Side-chain substitutions in a nanobody against a CDI immunity protein

The starting design is a nanobody that lies across an acidic surface of its target, a CDI immunity protein domain-containing protein from Planococcaceae, using both its CDR loops and its framework.

Target sequence: MNLAEKLQIPQELTPMYDYFSFIMKGPILFLGAMRSFSQNEGYSVDYHNCEFSNEMHPLEEDYFEDGIRFSIDISHAYESEVIVSLDTFYKYLSRACTFYLEIHPDDSEEIKKLLEKIRLNLNINETN

Starting nanobody: QVQLVESGGGLVQAEGSLRLSCLVSGDVSSQRVMGWYRQAPGKQREFVARITGDTYTKYADSVRGRFTISKDNSKKTLYLQMGSLQPEDTAVYYCRLALGRDYWGQGTQVTVSS

Predicted starting complex, target first:
Amino acid sequence: MNLAEKLQIPQELTPMYDYFSFIMKGPILFLGAMRSFSQNEGYSVDYHNCEFSNEMHPLEEDYFEDGIRFSIDISHAYESEVIVSLDTFYKYLSRACTFYLEIHPDDSEEIKKLLEKIRLNLNINETN
Amino acid sequence: QVQLVESGGGLVQAEGSLRLSCLVSGDVSSQRVMGWYRQAPGKQREFVARITGDTYTKYADSVRGRFTISKDNSKKTLYLQMGSLQPEDTAVYYCRLALGRDYWGQGTQVTVSS
């Protein structure tokens, strides 16, 4: 099963899919992102951006109040971005982690610890 | 207790340069989200630049290309390199650290003469 089939991310959330596809290229990127997410911080690398709303101050020009923003730094007239809820982020991050562990099973203990820390920090309910 | 202390302000002629510093002191668990803000006389405080983590930077349109935000984690210091300064950059510059809440420095005055 490939990444797209595993994640099942809706087309309107393509910037989030592109982000997960990019960090899936290797353990340095994926674990780097997971460690940042576990500290309630986004992880932006190259031209792929992930920003948590708590990073922003209301005085910033592109401020958003809640959620997590995924964008591609095309710069200029074209912007490709989406803002997702914390629940949506966690849902698809969990699927990305499952796919990652099929490729990198030796990272299972670290990924599971980081994902649980993320769930707790984001106050995500387990009943769903 | 967390404290932020800005320095490096002063008087400079137009087209000049200054480098501002912000020293973070106290027992801080993270310095990953920091920024610079400024307030000109009679105006509201405005955003200048933010750094998240080690490499992600954002700038207000008015300073993009002229100012560079950076930090040195080993020295617990945030920097703002300001180039091509103009009279409209005259303001008190404030350092911010976001860590569960906002921490602010007392500010450093930058005055750009024409």

Numbering is sequential along each chain and follows no antibody scheme. The binder's Arg32 pairs with target Glu41, and its Arg50 with target Glu51, Glu55 and Glu60. Framework residues Tyr37, Arg45, Phe47 and Trp104 gather around the target loop carrying His57 and Leu59. All structures and effects described here are computed, and none has been confirmed by experiment. Each variant is compared with the baseline, the best design up to that point.

Y56F+R96Y gives a predicted gain and becomes the baseline. In CDR2, Phe56 still rests against target Ser44, Asn49 and Glu51, though without the hydroxyl that bonded to Glu51. In CDR3, Tyr96 takes over the arginine's contact with target His57. Binder Arg32 gains a salt bridge to target Glu55, which may contribute, but neither substitution can be credited alone.

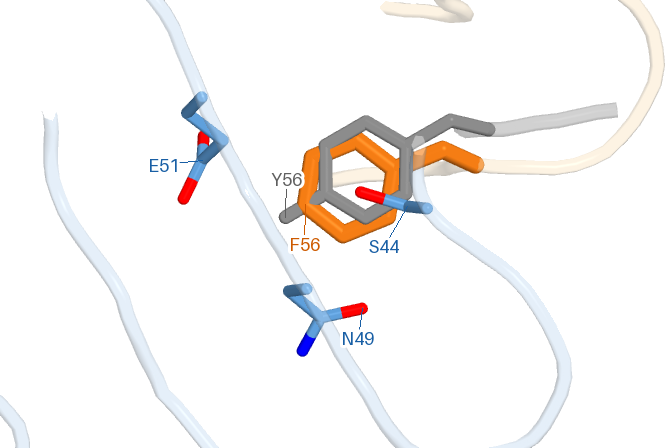
Y56F, with the old side chain in gray, the new one in orange, and target Ser44, Asn49 and Glu51 in blue. These views use one predicted model apiece and draw its polar contacts as dashes; some don't hold up in repeat predictions, and the text doesn't count them.

The predicted effect of T55S+Y96R is positive, and both substitutions are carried forward. The pose shifts, and the restored Arg96 lies against target His57 while adding a salt bridge to Glu60 and a hydrogen bond to the Glu55 backbone. A cation plausibly suits this acidic site, although binder Ser55, which grazes target Asp46, may share responsibility.

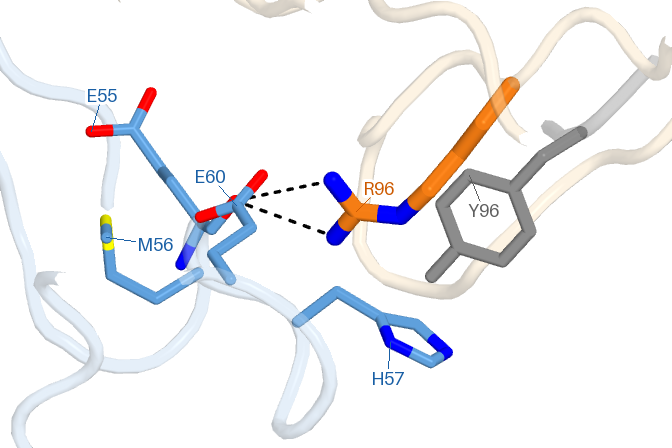
Y96R beside target Glu55, Met56, His57 and Glu60.

S30F+V33T+T52R produces a large predicted loss. Phe30 in CDR1 gives up the serine's hydrogen bond to target Glu41 and finds no stable partner. Binder Thr33 and Arg52 both engage target Glu55, and Arg52 bonds to target Ser44 and the Cys50 backbone. Binder Arg32 loses those same bonds, so the new arginine may partly just displace an existing one.

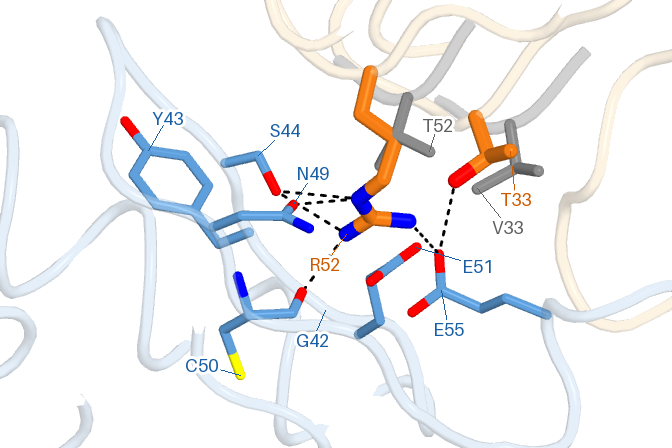
T52R and V33T near target Ser44, Cys50, Glu51 and Glu55.

For T52R+G53I, the predicted effect is negative. Binder Arg52 again reaches target Glu55, while Ile53 only brushes target Glu41. The pose moves and CDR1 loses contacts with target Glu41 and Gly42, a cost that may outweigh the added salt bridges.

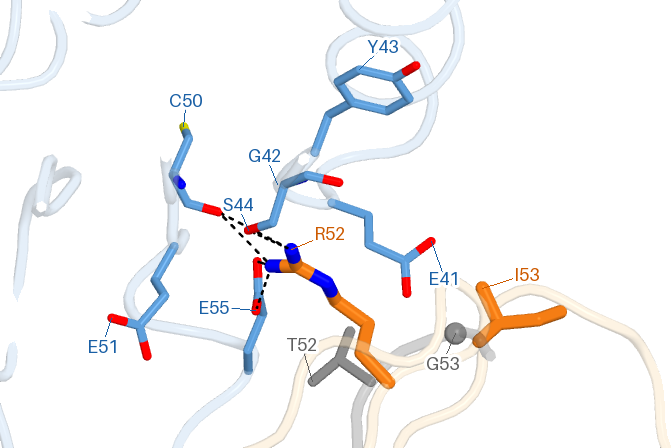
T52R and G53I near target Glu41, Ser44 and Glu55, with the old binder laid onto the new pose.

T52R+A98S leaves the prediction essentially unchanged, and the baseline stands. Binder Arg52 exchanges the threonine's hydrogen bond to target Glu51 for a salt bridge to Glu55, while Ser98 in CDR3 meets that glutamate more lightly than alanine did. CDR1 also trades some contacts for others, and the changes appear to cancel.

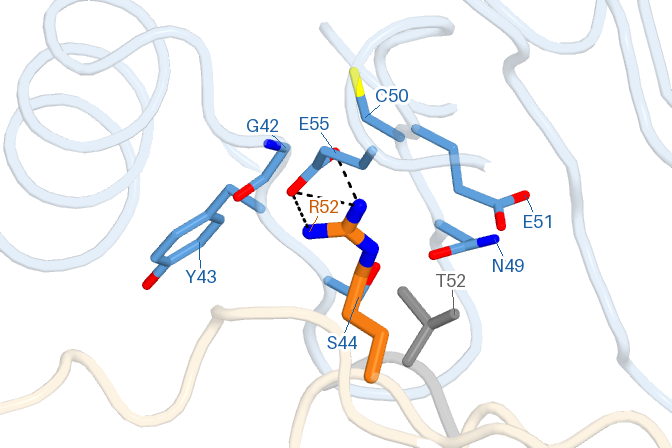
T52R among target Gly42, Ser44, Glu51 and Glu55.

With V33P+T52R there is a predicted gain, and the pair joins the baseline. Binder Pro33 keeps the valine's contact with target Glu55, which Arg52 now pairs with. In CDR1, Ser29 bonds to target Glu41, and Gln31 settles against target Glu41 and Tyr43. The previous variant made similar contacts without benefit, so proline may help by restricting the loop's conformation. The value of Arg52 evidently depends on its company.

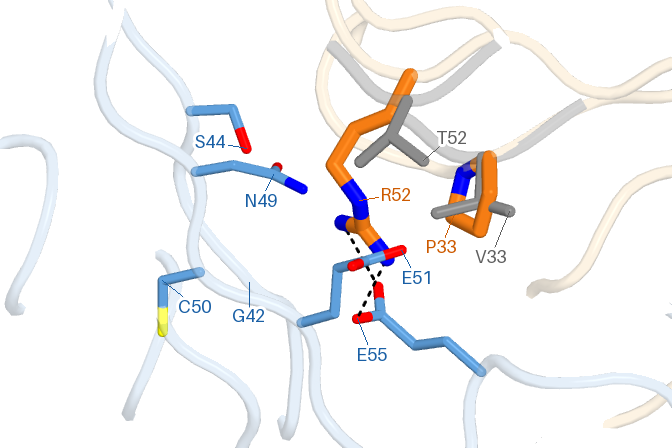
T52R and V33P with target Ser44, Glu51 and Glu55.

Q31N+P33A+F56G brings a large predicted loss. All three binder side chains shrink. Asn31 keeps the bond to the target's Ser44 backbone but no longer reaches Glu41, Ala33 scarcely meets target Glu55, and Gly56 lacks the ring that covered target Asn49 and Asp73. Thinner packing across both loops is the likely cause.

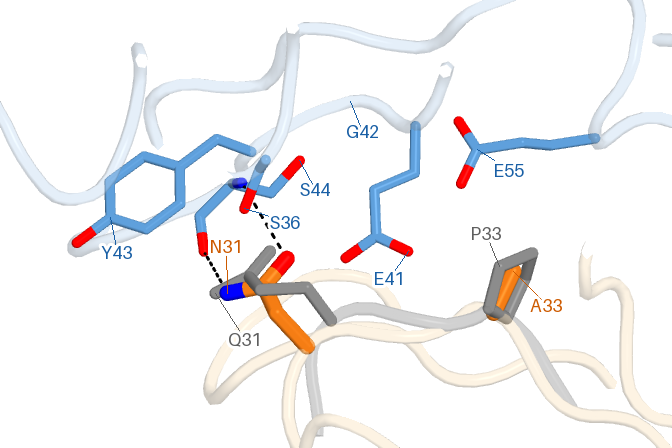
Q31N and P33A near target Glu41, Tyr43, Ser44 and Glu55.

S29K+F56Y has a negative predicted effect. Binder Tyr56 recovers its hydrogen bond to target Glu51, while Lys29 bonds to target Gln39 instead of Glu41, and binder Arg32 loses its hold on the Gln39 backbone. Together with the first variant, this suggests that the tyrosine hydroxyl offers little, although neither comparison isolates it.

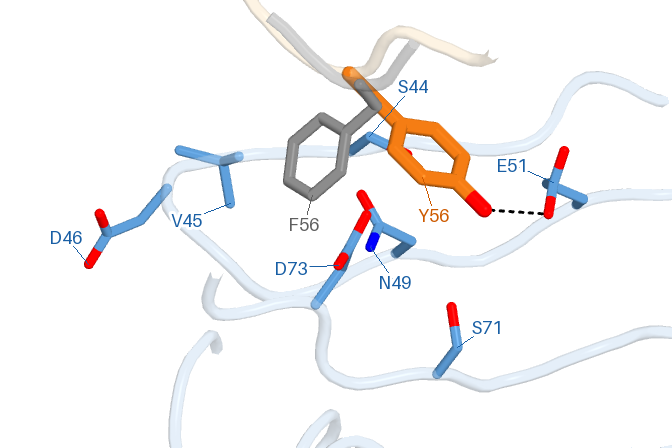
F56Y beside target Ser44, Asn49, Glu51 and Asp73.

A large predicted loss follows from R52K+K58A+R96S. Binder Lys52 preserves the arginine's contacts, but Ala58 no longer reaches target Asp62. Binder Ser96 is too short to bond to target Glu60 or the Glu55 backbone and only skims His57. Removing two positive charges from an acidic interface probably matters more than the conservative exchange.

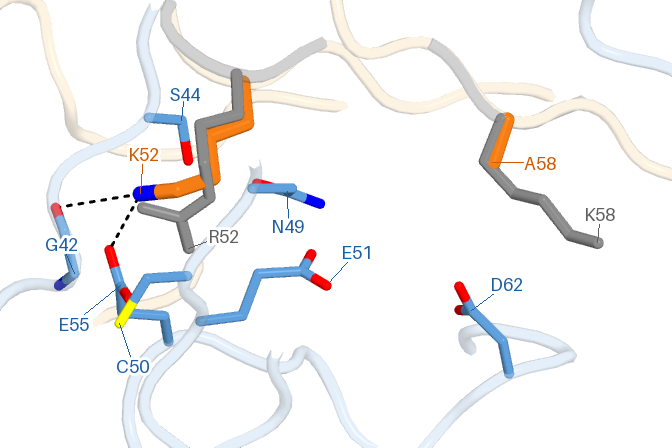
R52K and K58A with target Ser44, Glu51, Glu55 and Asp62.

The predicted effect of Q31A+P33K is strongly negative. Binder Lys33 forms salt bridges with target Glu51 and Glu60, but Ala31 abandons target Glu41, Tyr43 and Ser44, and binder Ser29 and Tyr37 lose hydrogen bonds. Extra charge pairing apparently cannot replace the fit of glutamine and proline.

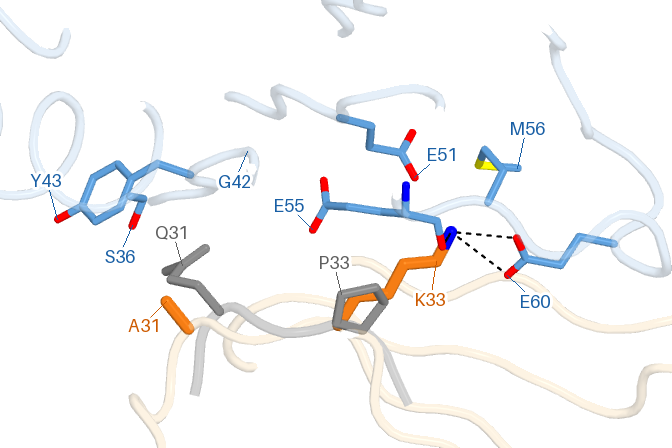
P33K and Q31A near target Tyr43, Glu51, Glu55 and Glu60.

Q31W+R52T results in a large predicted loss. Despite its size, binder Trp31 makes only glancing contact with target Glu41 and lacks the glutamine's bond to the target's Ser44 backbone. Binder Thr52 offers target Glu55 a hydrogen bond in place of a salt bridge. The pose shifts, perhaps because the indole fits poorly where the slender amide lay.

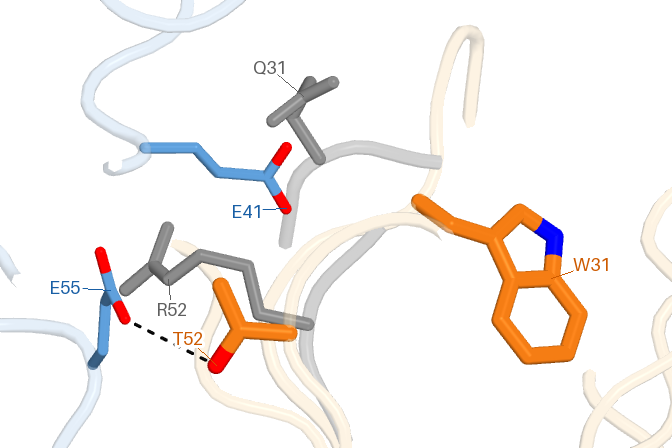
R52T and Q31W with target Glu41 and Glu55, the old binder laid onto the new pose.

For S29D+R96Q, the predicted loss is large. Binder Asp29 replaces a hydrogen bond to target Glu41 with a neighbouring like charge. The neutral Gln96 loses the arginine's links to target Glu55 and Glu60 and hardly meets His57. Both substitutions plausibly worsen the electrostatic match.

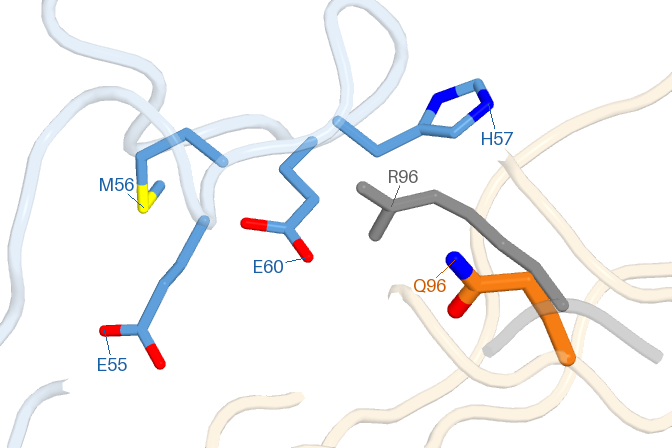
R96Q beside target Glu55, Met56, His57 and Glu60.

S29K+R32L+Y59F yields a predicted loss. Binder Leu32 still touches target Glu41 but can neither pair with its charge nor bond to the target's Gln39 backbone. Binder Lys29 takes over the salt bridge, seemingly without full compensation. In CDR2, Phe59 remains as marginal to target Glu61 as the tyrosine was.

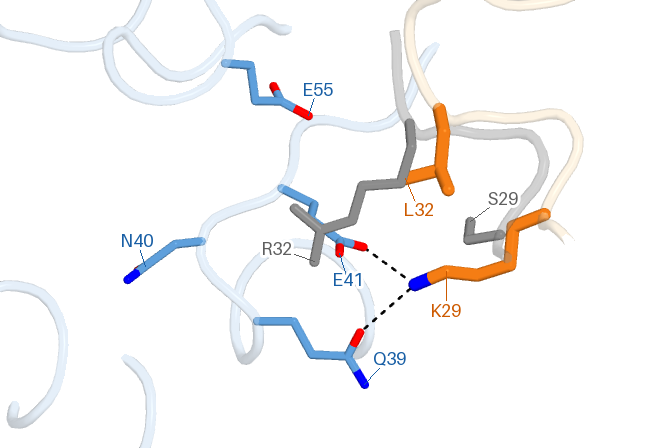
R32L and S29K near target Gln39, Asn40 and Glu41.

S29F+Y59D has a strongly negative predicted effect. Binder Phe29 has no lasting contact, and its neighbours Gln31 and Arg32 lose their bonds to the target backbone, suggesting that CDR1 is unseated. Binder Asp59 makes little contact but brings another acid near target Glu61.

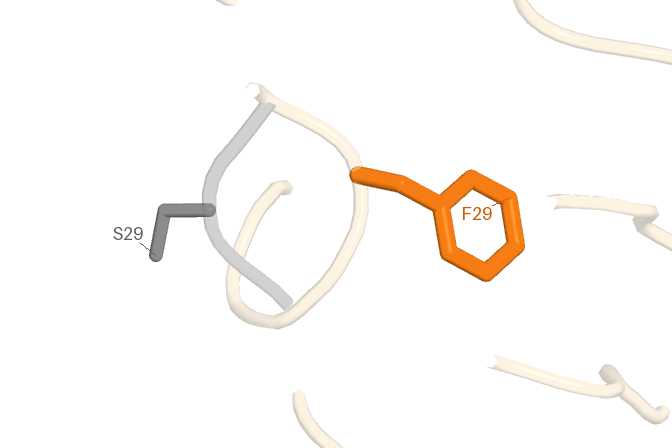
S29F, with the old binder laid onto the new pose and no target residue close enough to draw.

R32A+R52G+A98K leads to a large predicted loss. The variant cannot be placed reliably on the target, so there are no new contacts to interpret. It removes the arginines that paired with target Glu41 and Glu55, and a lysine in CDR3 does not appear to make up for them.

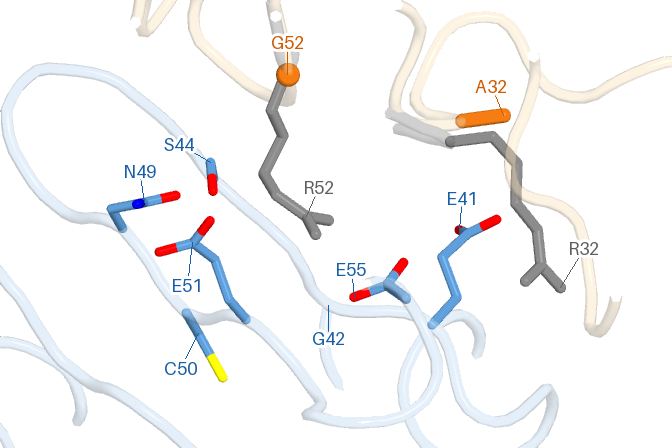
R52G and R32A near target Glu41, Ser44 and Glu55, with the variant laid onto the earlier design's pose.

G53I+D54E+A98S gives a predicted gain and is adopted. Binder Ile53 lies against target Ser44 and Val45, where glycine made no stable contact. Binder Glu54 has no steady partner, and Ser98 stays against target Glu55. The added packing is a plausible explanation, though not an isolated one, and the same isoleucine missed this site in the earlier, shifted pose.

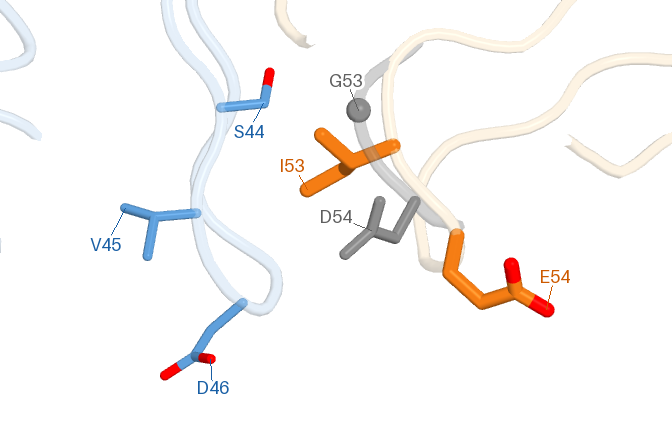
G53I and D54E beside target Ser44, Val45 and Asp46.

This last variant is the best overall. It carries V33P+T52R+G53I+D54E+T55S+Y56F+A98S, has a confidently modelled interface, and shows a large predicted gain over the starting design.

Final nanobody: QVQLVESGGGLVQAEGSLRLSCLVSGDVSSQRPMGWYRQAPGKQREFVARIRIESFTKYADSVRGRFTISKDNSKKTLYLQMGSLQPEDTAVYYCRLSLGRDYWGQGTQVTVSS

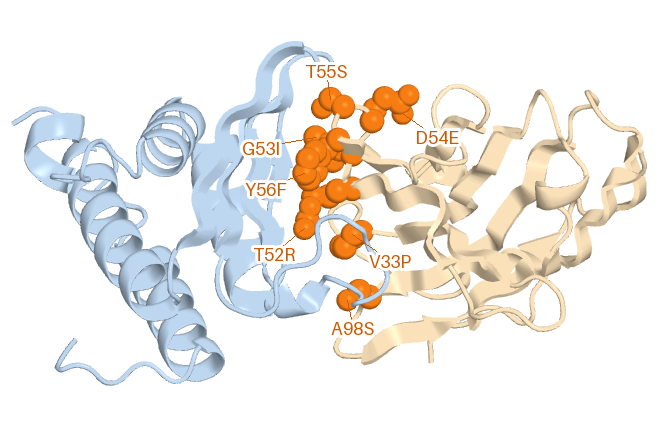
The final complex, with the target in pale blue, the binder in pale orange, and side chains that differ from the start as orange spheres.

Against this target, the predictions favor well-placed positive charge: binder Arg32 at target Glu41, Arg52 at target Glu55, Arg96 at target Glu60, and Arg50 among target Glu51, Glu60 and Asp62. In CDR1 they favor a small hydrogen-bonding residue at 29, a glutamine at 31 that spans target Glu41 to Ser44, and proline at 33. In CDR2 they favor nonpolar bulk, with isoleucine at 53 and phenylalanine at 56. The framework contacts around target His57 and Leu59 persist, although those binder residues were never varied. Because the substitutions came in groups, these preferences are inferences. The predictions disfavor large aromatics at binder positions 29 to 31, a charge at 29, shortened side chains at 31 and 56, and removing the interface arginines, even when a lysine is added elsewhere.